Student: The target is a Trm112 family protein from Bacteroidota.

Target: MRYETIEKLCCPFDKADLNLRAITVAEKNVIEGLLICQKCNRVYIIVSGIPIMNPDEYRDFKLEQAMMDKWNTYLQEKGEAPLLIMEDIEKCTNELA

Starting binder: HNLLEVLIISKMRMRRAYKNGDVKEMKRTRNDMKKPVKKFGSIYAIKMLALFDIVLQLVEENGPKAEKAVEEAFENMDQIIKDLMN

Backbone model:
């Protein structure tokens, strides 16, 4: 998906702005990456150029974490911390309850 | 219906609702995709639901100015279906 389109998207939970972290880019398209909510810190993955912006009740977090295994390898090669999507979402949800 | 049939029917329904400006039908189409996502557990269904949510967000937040971005989303839906057919 093009950067221009991604810039129009907001967090589906709270409509806050998202921070983009592109991992794989082809021309002006983000193929793989992350969108991180500036307010609640929810993490949404970009897979095959598509931001997975589903509501929490319809996300398969175990499937999404498995898809991130190759990205965690890439992050380790760059000396960055791996991403833990499920823990961040559960922490934010519990704090808002 | 199998996964491919569900994705084709749902995309056509979403495109028609978008062209008619029928946001209620767009929301119904998105909501009706939730069961197939759970049933099949397929990345293709997850991607399709994500694109439906993107289209709804673009329409509700940007209106007509998002037309190019919405067309891009439908092109991605078409690519999902092509990938599943192969």
């Amino acid at each position: 998906m093009r950067y221009e389109t991604i810039e129009k998207l907001c967090c589906p939970f709270d409509k806050a702005d998202l921070n983009l972290r592109a991992i794989t880019v082809a021309e002006k398209n983000v193929i793989e990456g992350l969108l991180i909510c500036q307010k609640c810190n929810r993490v949404y993955i970009i897979v095959s150029g598509i931001p997975i912006m589903n509501p929490d009740e319809y996300r398969d977090f175990k499937l999404e974490q498995a898809m991130m295994d190759k990205w965690n390898t890439y992050l380790q090669e760059k000396g960055e911390a791996p991403l833990l999507i499920m823990e961040d979402i559960e922490k934010c949800t519990n704090e808002l309850a | 219906h199998n996964l491919l049939e569900v994705l084709i029917i749902s995309k056509m329904r979403m495109r028609r609702a978008y062209k008619n400006g029928d946001v209620k039908e767009m929301k119904r189409t998105r909501n009706d995709m939730k069961k197939p996502v759970k049933k099949f557990g397929s990345i293709y269904a997850i991607k399709m639901l994500a694109l439906f949510d993107i289209v709804l967000q673009l329409v509700e937040e940007n209106g007509p100015k998002a037309e190019k971005a919405v067309e891009e989303a439908f092109e991605n839906m078409d690519q999902i279906i092509k990938d599943l057919m192969n």

All structures and binding effects here are predicted rather than measured.

Is the candidate with phenylalanine in place of the binder's Gln57 an improvement over the start?

Tutor: No, it is predicted to be on par. Gln57, on helix 3, lies against the target's Leu9 and Cys10 and hydrogen-bonds to the Cys10 backbone. Phenylalanine keeps the packing without the bond, and its larger nonpolar surface may make up the difference. The start remains the working design.

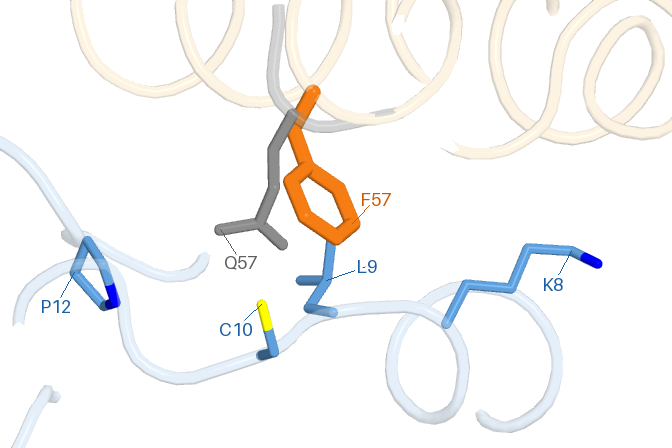
Phenylalanine (orange) in place of Gln57 (gray), with target Lys8, Leu9, Cys10 and Pro12 (blue). The close-ups each come from a single predicted structure, whose polar contacts are dashed; only those that persist from model to model count as bonds in the text.

Student: Would valines in place of both Thr29 and Ile80 compromise the binder's hold?

Tutor: Yes, severely, the prediction suggests. Thr29, on helix 2, has no steady target contact, while Ile80, on helix 4, rests on the target's Ile50. The candidate has no reliable docked arrangement, and this pair alone cannot show which swap is responsible.

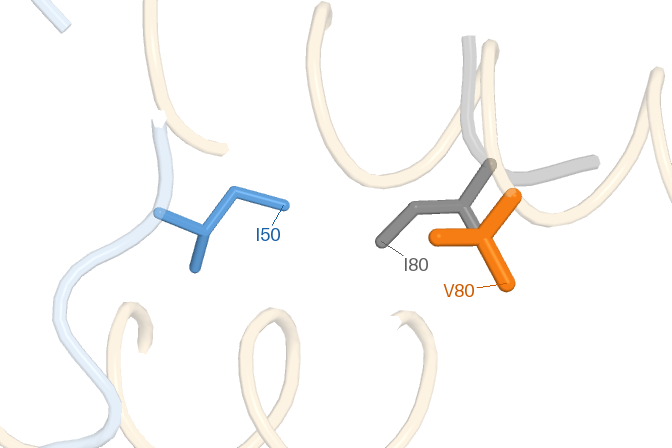
Valine in place of Ile80, overlaid on the earlier pose beside target Ile50.

Student: Will the target be bound less tightly with glutamate in place of Gln57?

Tutor: Yes, less tightly, as modelled. Glutamate keeps both the packing on the target's Leu9 and Cys10 and the backbone hydrogen bond, so the contacts don't explain the drop. Partly burying a negative charge may be the cost.

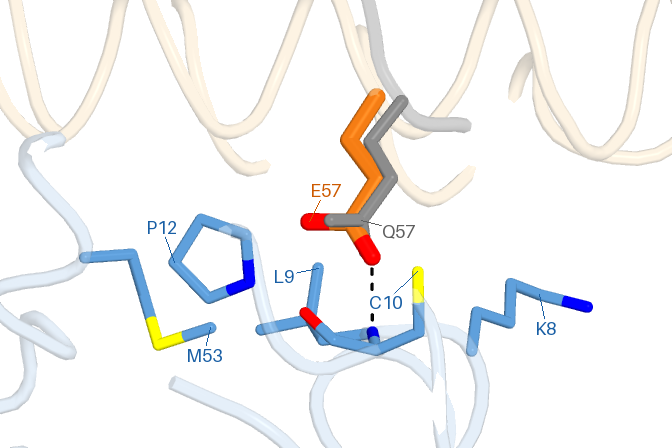
Glutamate in place of Gln57, near target Leu9, Cys10 and Met53.

Student: Is valine in place of Ile80, by itself, an improvement?

Tutor: Yes, a predicted improvement, and this becomes the working design. The shorter side chain only grazes the target's Ile50, and the binder's Asn76 also eases off that residue, so the contacts offer no clear reason. It does suggest that the earlier pair suffers from Val29, alone or in combination.

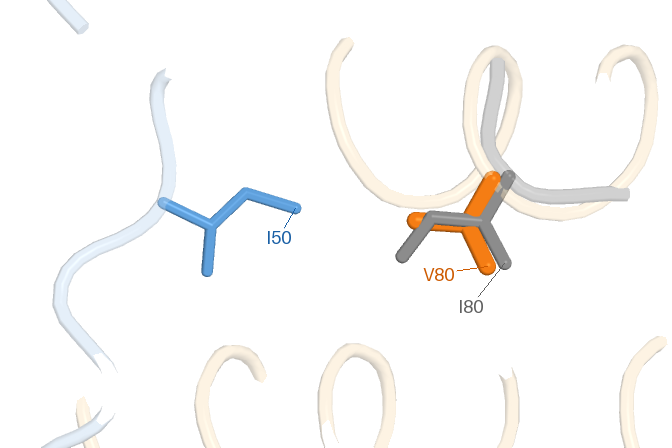
Valine in place of Ile80, beside target Ile50.

Student: Would leucine in place of Lys47, with tyrosine in place of Glu72, compromise the hold?

Tutor: Yes, a large loss is expected, with no dependable pose. Lys47 hydrogen-bonds to the target's Ser48 and lies along its Ile50. Glu72 sits against the target's Met1 and Arg2, bonding to Thr5 and the Arg2 backbone. Either swap could disrupt these polar links.

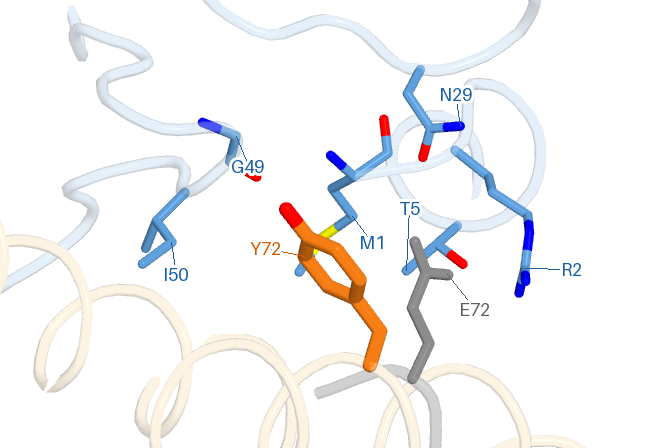
Tyrosine in place of Glu72, overlaid on the earlier pose near target Met1, Arg2 and Thr5.

Student: Will binding be less tight with leucine in place of Arg30?

Tutor: Yes, far less tight in the prediction, which cannot place the binder with confidence. Arg30, on helix 2, only brushes the target's Pro55, too little to explain this. Its charge may matter, or it may support the binder's own fold.

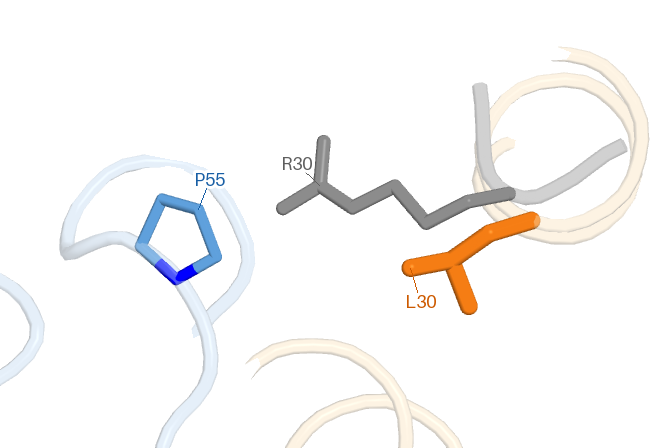
Leucine in place of Arg30, overlaid on the earlier pose beside target Pro55.

Student: Does alanine in place of Lys47 improve on the working design?

Tutor: No, it is computed to be a big step backward. Alanine touches the target's Val47, Ile50 and Ile52, but the hydrogen bond to Ser48 is gone. The binder shifts: its Ile43 and Tyr44 find new nonpolar contacts, while Leu49 leaves the target's Asn54 and Tyr58. The lysine may help keep helix 3 in register.

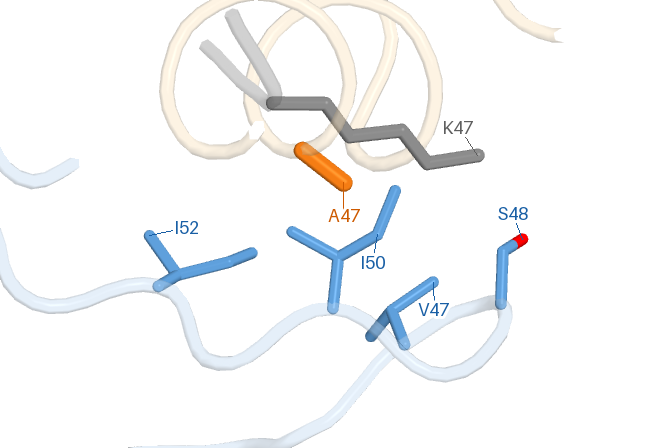
Alanine in place of Lys47, with target Val47, Ser48, Ile50 and Ile52.

Student: Would phenylalanine in place of Glu72, plus aspartate in place of Asn76, loosen the hold?

Tutor: Yes, the modelled hold is much weaker, and no trustworthy pose emerges. Phenylalanine cannot reproduce glutamate's hydrogen bonds to the target's Arg2 and Thr5. Aspartate adds a charge where Asn76 skims the target's Met1 and its loop from Ser48 to Ile50. Either could contribute.

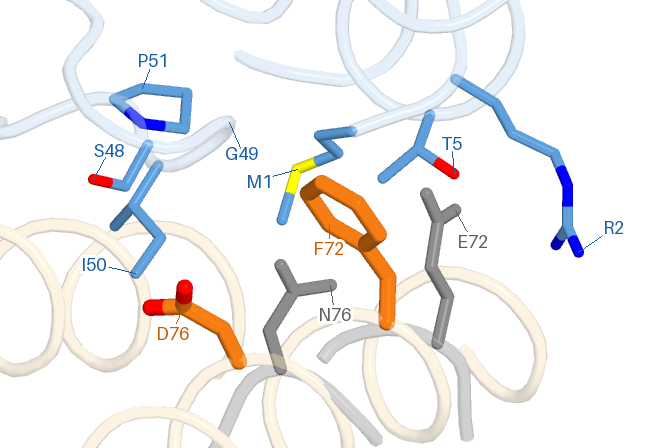
Phenylalanine and aspartate in place of Glu72 and Asn76, overlaid on the earlier pose near target Met1, Arg2, Thr5 and Ile50.

Student: Will the target be held less tightly with isoleucine in place of Lys34?

Tutor: Yes, much less tightly, by prediction. Lys34, on helix 2, leans on the target's Tyr58. With isoleucine the binder moves, position 34 meets the target's Leu96 instead, and Ala50 loses its backbone hydrogen bond to the target's Asn54. A long, flexible chain may suit the tyrosine ring better than a branched one.

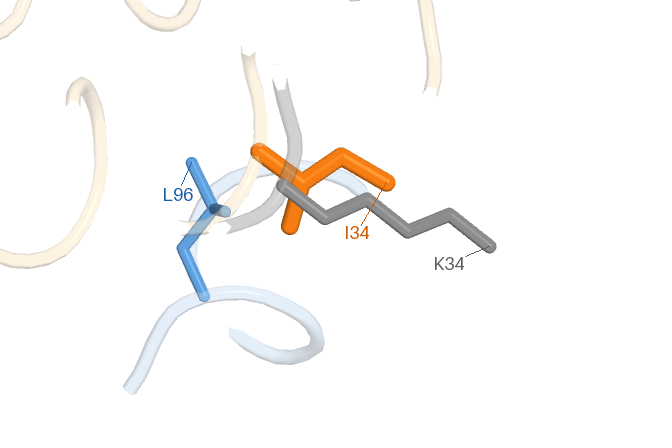
Isoleucine in place of Lys34, beside target Leu96, with the old binder overlaid on the new pose.

Student: Is the candidate with tryptophan in place of Lys47 an improvement?

Tutor: No, it is a large predicted step backward, and its placement is uncertain. A bulky ring probably cannot mimic the slender lysine, which runs along the target's Ile50 and bonds to Ser48.

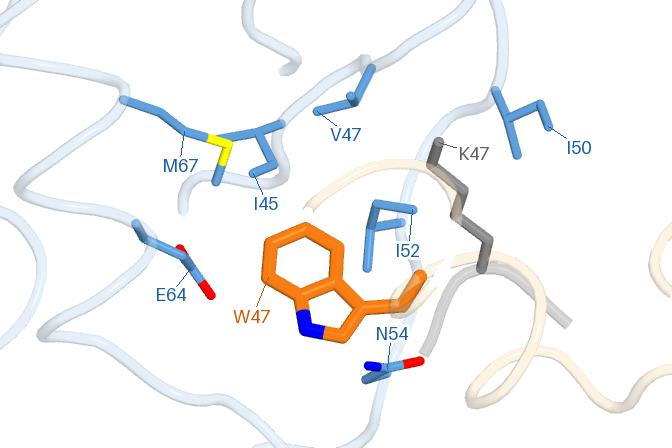
Tryptophan in place of Lys47, near target Val47, Ile50 and Ile52.

Student: Would arginine in place of Ile54 compromise the hold?

Tutor: Yes, badly, according to the prediction, which finds no convincing pose. Ile54 nestles against the target's Met1 and Pro51. That nonpolar patch is probably a poor home for a long, charged side chain.

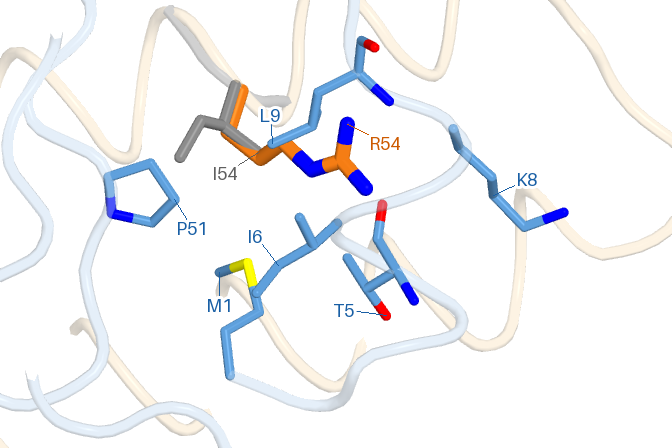
Arginine in place of Ile54, overlaid on the earlier pose near target Met1, Leu9 and Pro51.

Student: Will binding weaken with tryptophan in place of Lys47 and tyrosine in place of Leu49?

Tutor: Yes, it is expected to weaken greatly, again without a reliable pose. Leu49 normally fits against the target's Asn54 and Tyr58. Since Trp47 is very damaging alone, we can say only that Tyr49 doesn't rescue it.

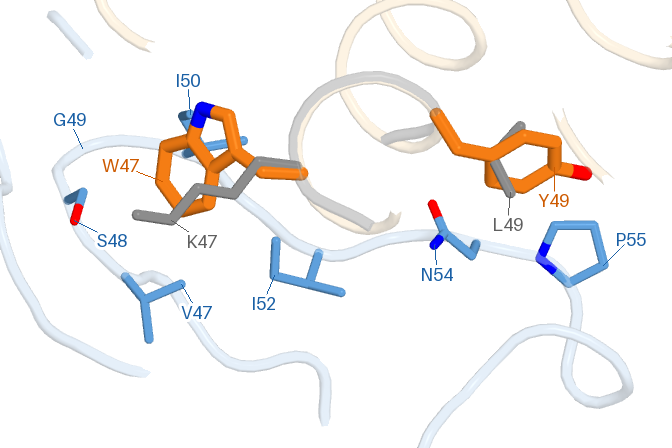
Tryptophan and tyrosine in place of Lys47 and Leu49, overlaid on the earlier pose near target Ser48, Ile50 and Asn54.

Student: Is tyrosine in place of Asn62, together with aspartate in place of Ala69, an improvement?

Tutor: Yes, predicted binding improves, and both swaps join Val80 in the working design. Tyr62 lies against the target's Lys8, which asparagine hardly reaches. Asp69 keeps alanine's packing on the target's Thr5 and Lys8, adding salt bridges to Arg2 and Lys8 and a hydrogen bond to Thr5. The binder's Glu61 loses its salt bridge to the target's Lys15. An acid plausibly suits this basic patch, but neither swap can take sole credit.

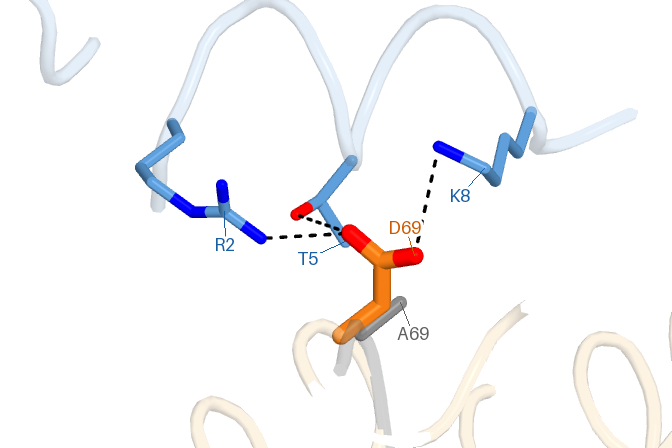
Aspartate in place of Ala69, with target Arg2, Thr5 and Lys8.

Student: Would phenylalanine in place of Leu51 undermine the hold?

Tutor: Yes, the computed hold drops sharply. Both side chains touch the target's Ile50. Despite some new packing nearby, the binder's Lys38 and Ile46 lose hydrogen bonds to the target's Glu57 and Asn54, respectively. The larger ring may disturb how the helices sit.

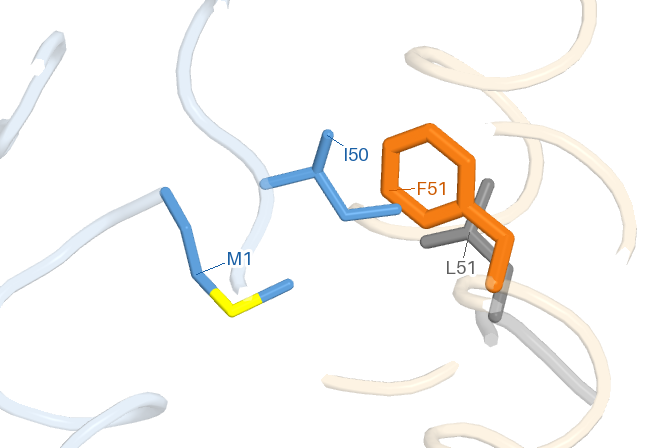
Phenylalanine in place of Leu51, with target Met1 and Ile50.

Student: Will the target be bound less tightly with histidine in place of Tyr62?

Tutor: No, about equally tightly, as modelled. Histidine still rests on the target's Lys8 and adds a hydrogen bond to its backbone, while Glu61 regains its salt bridge to the target's Lys15. Either ring seems to serve, and the working design keeps tyrosine.

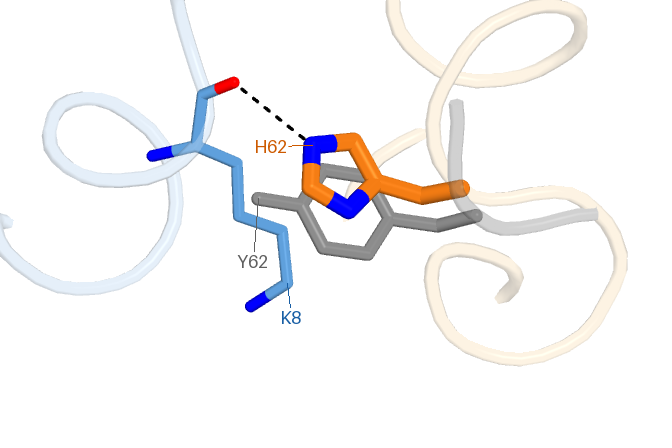
Histidine in place of Tyr62, beside target Lys8.

Student: Does tryptophan in place of Leu51, with isoleucine in place of Gln57, improve binding?

Tutor: No, a major setback is predicted. Trp51 reaches the target's Met1 as well as Ile50, but Ile57 has no steady contact to replace the bond to the target's Cys10 backbone. The binder shifts, and its Lys34 and Lys38 leave the target's Tyr58. Bulk at position 51 may again be the trouble, though the swaps can't be separated.

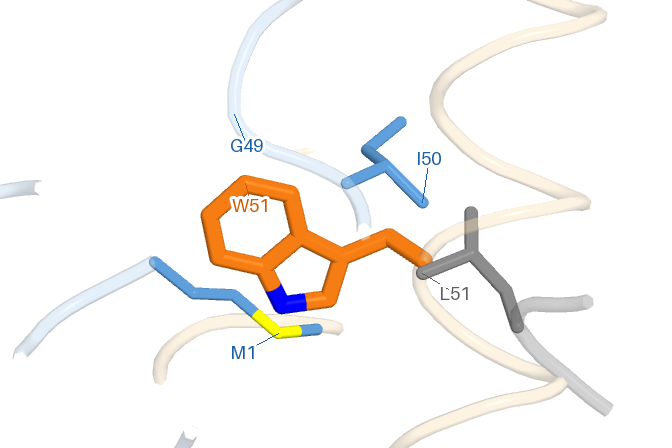
Tryptophan in place of Leu51, with target Met1, Gly49 and Ile50.

Student: Would tryptophan in place of Ala50 compromise the hold?

Tutor: Yes, the expected loss is large. Ala50 tucks against the target's Ile52 and makes a backbone hydrogen bond to Asn54. Tryptophan spreads over the target's Ile50, Ile52 and Met67, but that bond disappears, and Lys38 lets go of the target's Glu57 and Tyr58. A small residue probably lets helix 3 come close enough.

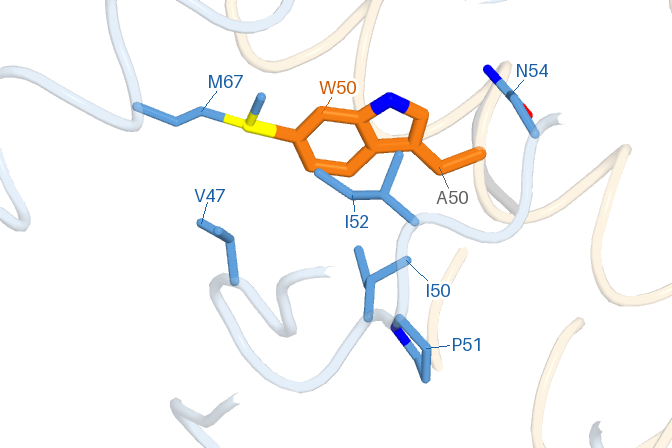
Tryptophan in place of Ala50, near target Ile50, Ile52, Asn54 and Met67, with the old binder overlaid on the new pose.

Student: Will binding be less tight with isoleucine in place of Asp53?

Tutor: No, it is predicted to be tighter, and the swap enters the working design. Asp53 only skirts the target's Met53, Asn54 and Pro55, whereas isoleucine settles against Asn54. The binder's Lys38 and Ile46 also gain packing on the target's Glu57 and Ile52, respectively. Trading a charge with no evident target partner for nonpolar surface probably suits this loop.

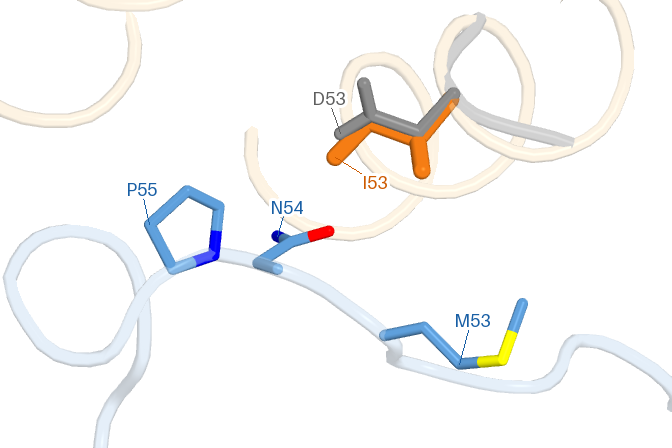
Isoleucine in place of Asp53, with target Met53, Asn54 and Pro55.

Student: Which design is best overall?

Tutor: The one carrying Ile53, Tyr62, Asp69 and Val80. Its predicted binding is far better than the start's, and its interface is modelled with confidence.

Final binder: HNLLEVLIISKMRMRRAYKNGDVKEMKRTRNDMKKPVKKFGSIYAIKMLALFIIVLQLVEEYGPKAEKDVEEAFENMDQVIKDLMN

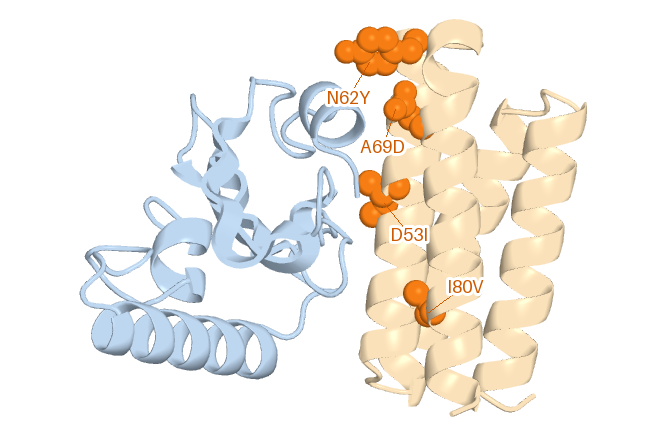
The final complex, with the target pale blue, the binder pale orange and the side chains that differ from the start as orange spheres.

Student: What does this target want from a binder?

Tutor: The predictions favor helix 3 lying close along the target's loop from Ser48 to Tyr58. On the binder, that means lysine at 47 for packing and hydrogen bonding, a small residue at 50, and aliphatic side chains at 49, 51, 53 and 54. Position 57 accepts glutamine or phenylalanine. From helix 2, Lys34, Val37 and Lys38 gather around the target's Tyr58.

At the target's Arg2, Thr5 and Lys8, they favor acidic binder residues at 69 and 72 with tyrosine or histidine at 62, though that evidence comes mostly from paired swaps. At the edge, valine is preferred to isoleucine at 80.

They argue against large rings at binder positions 47, 50 and 51, alanine at 47, isoleucine at 34, arginine at 54, and acids at 53 and 57. Thr29 and Arg30 also seem worth keeping, despite making little or no contact. Extra contacts from a bulky side chain tend not to pay when hydrogen bonds along the target's loop are lost.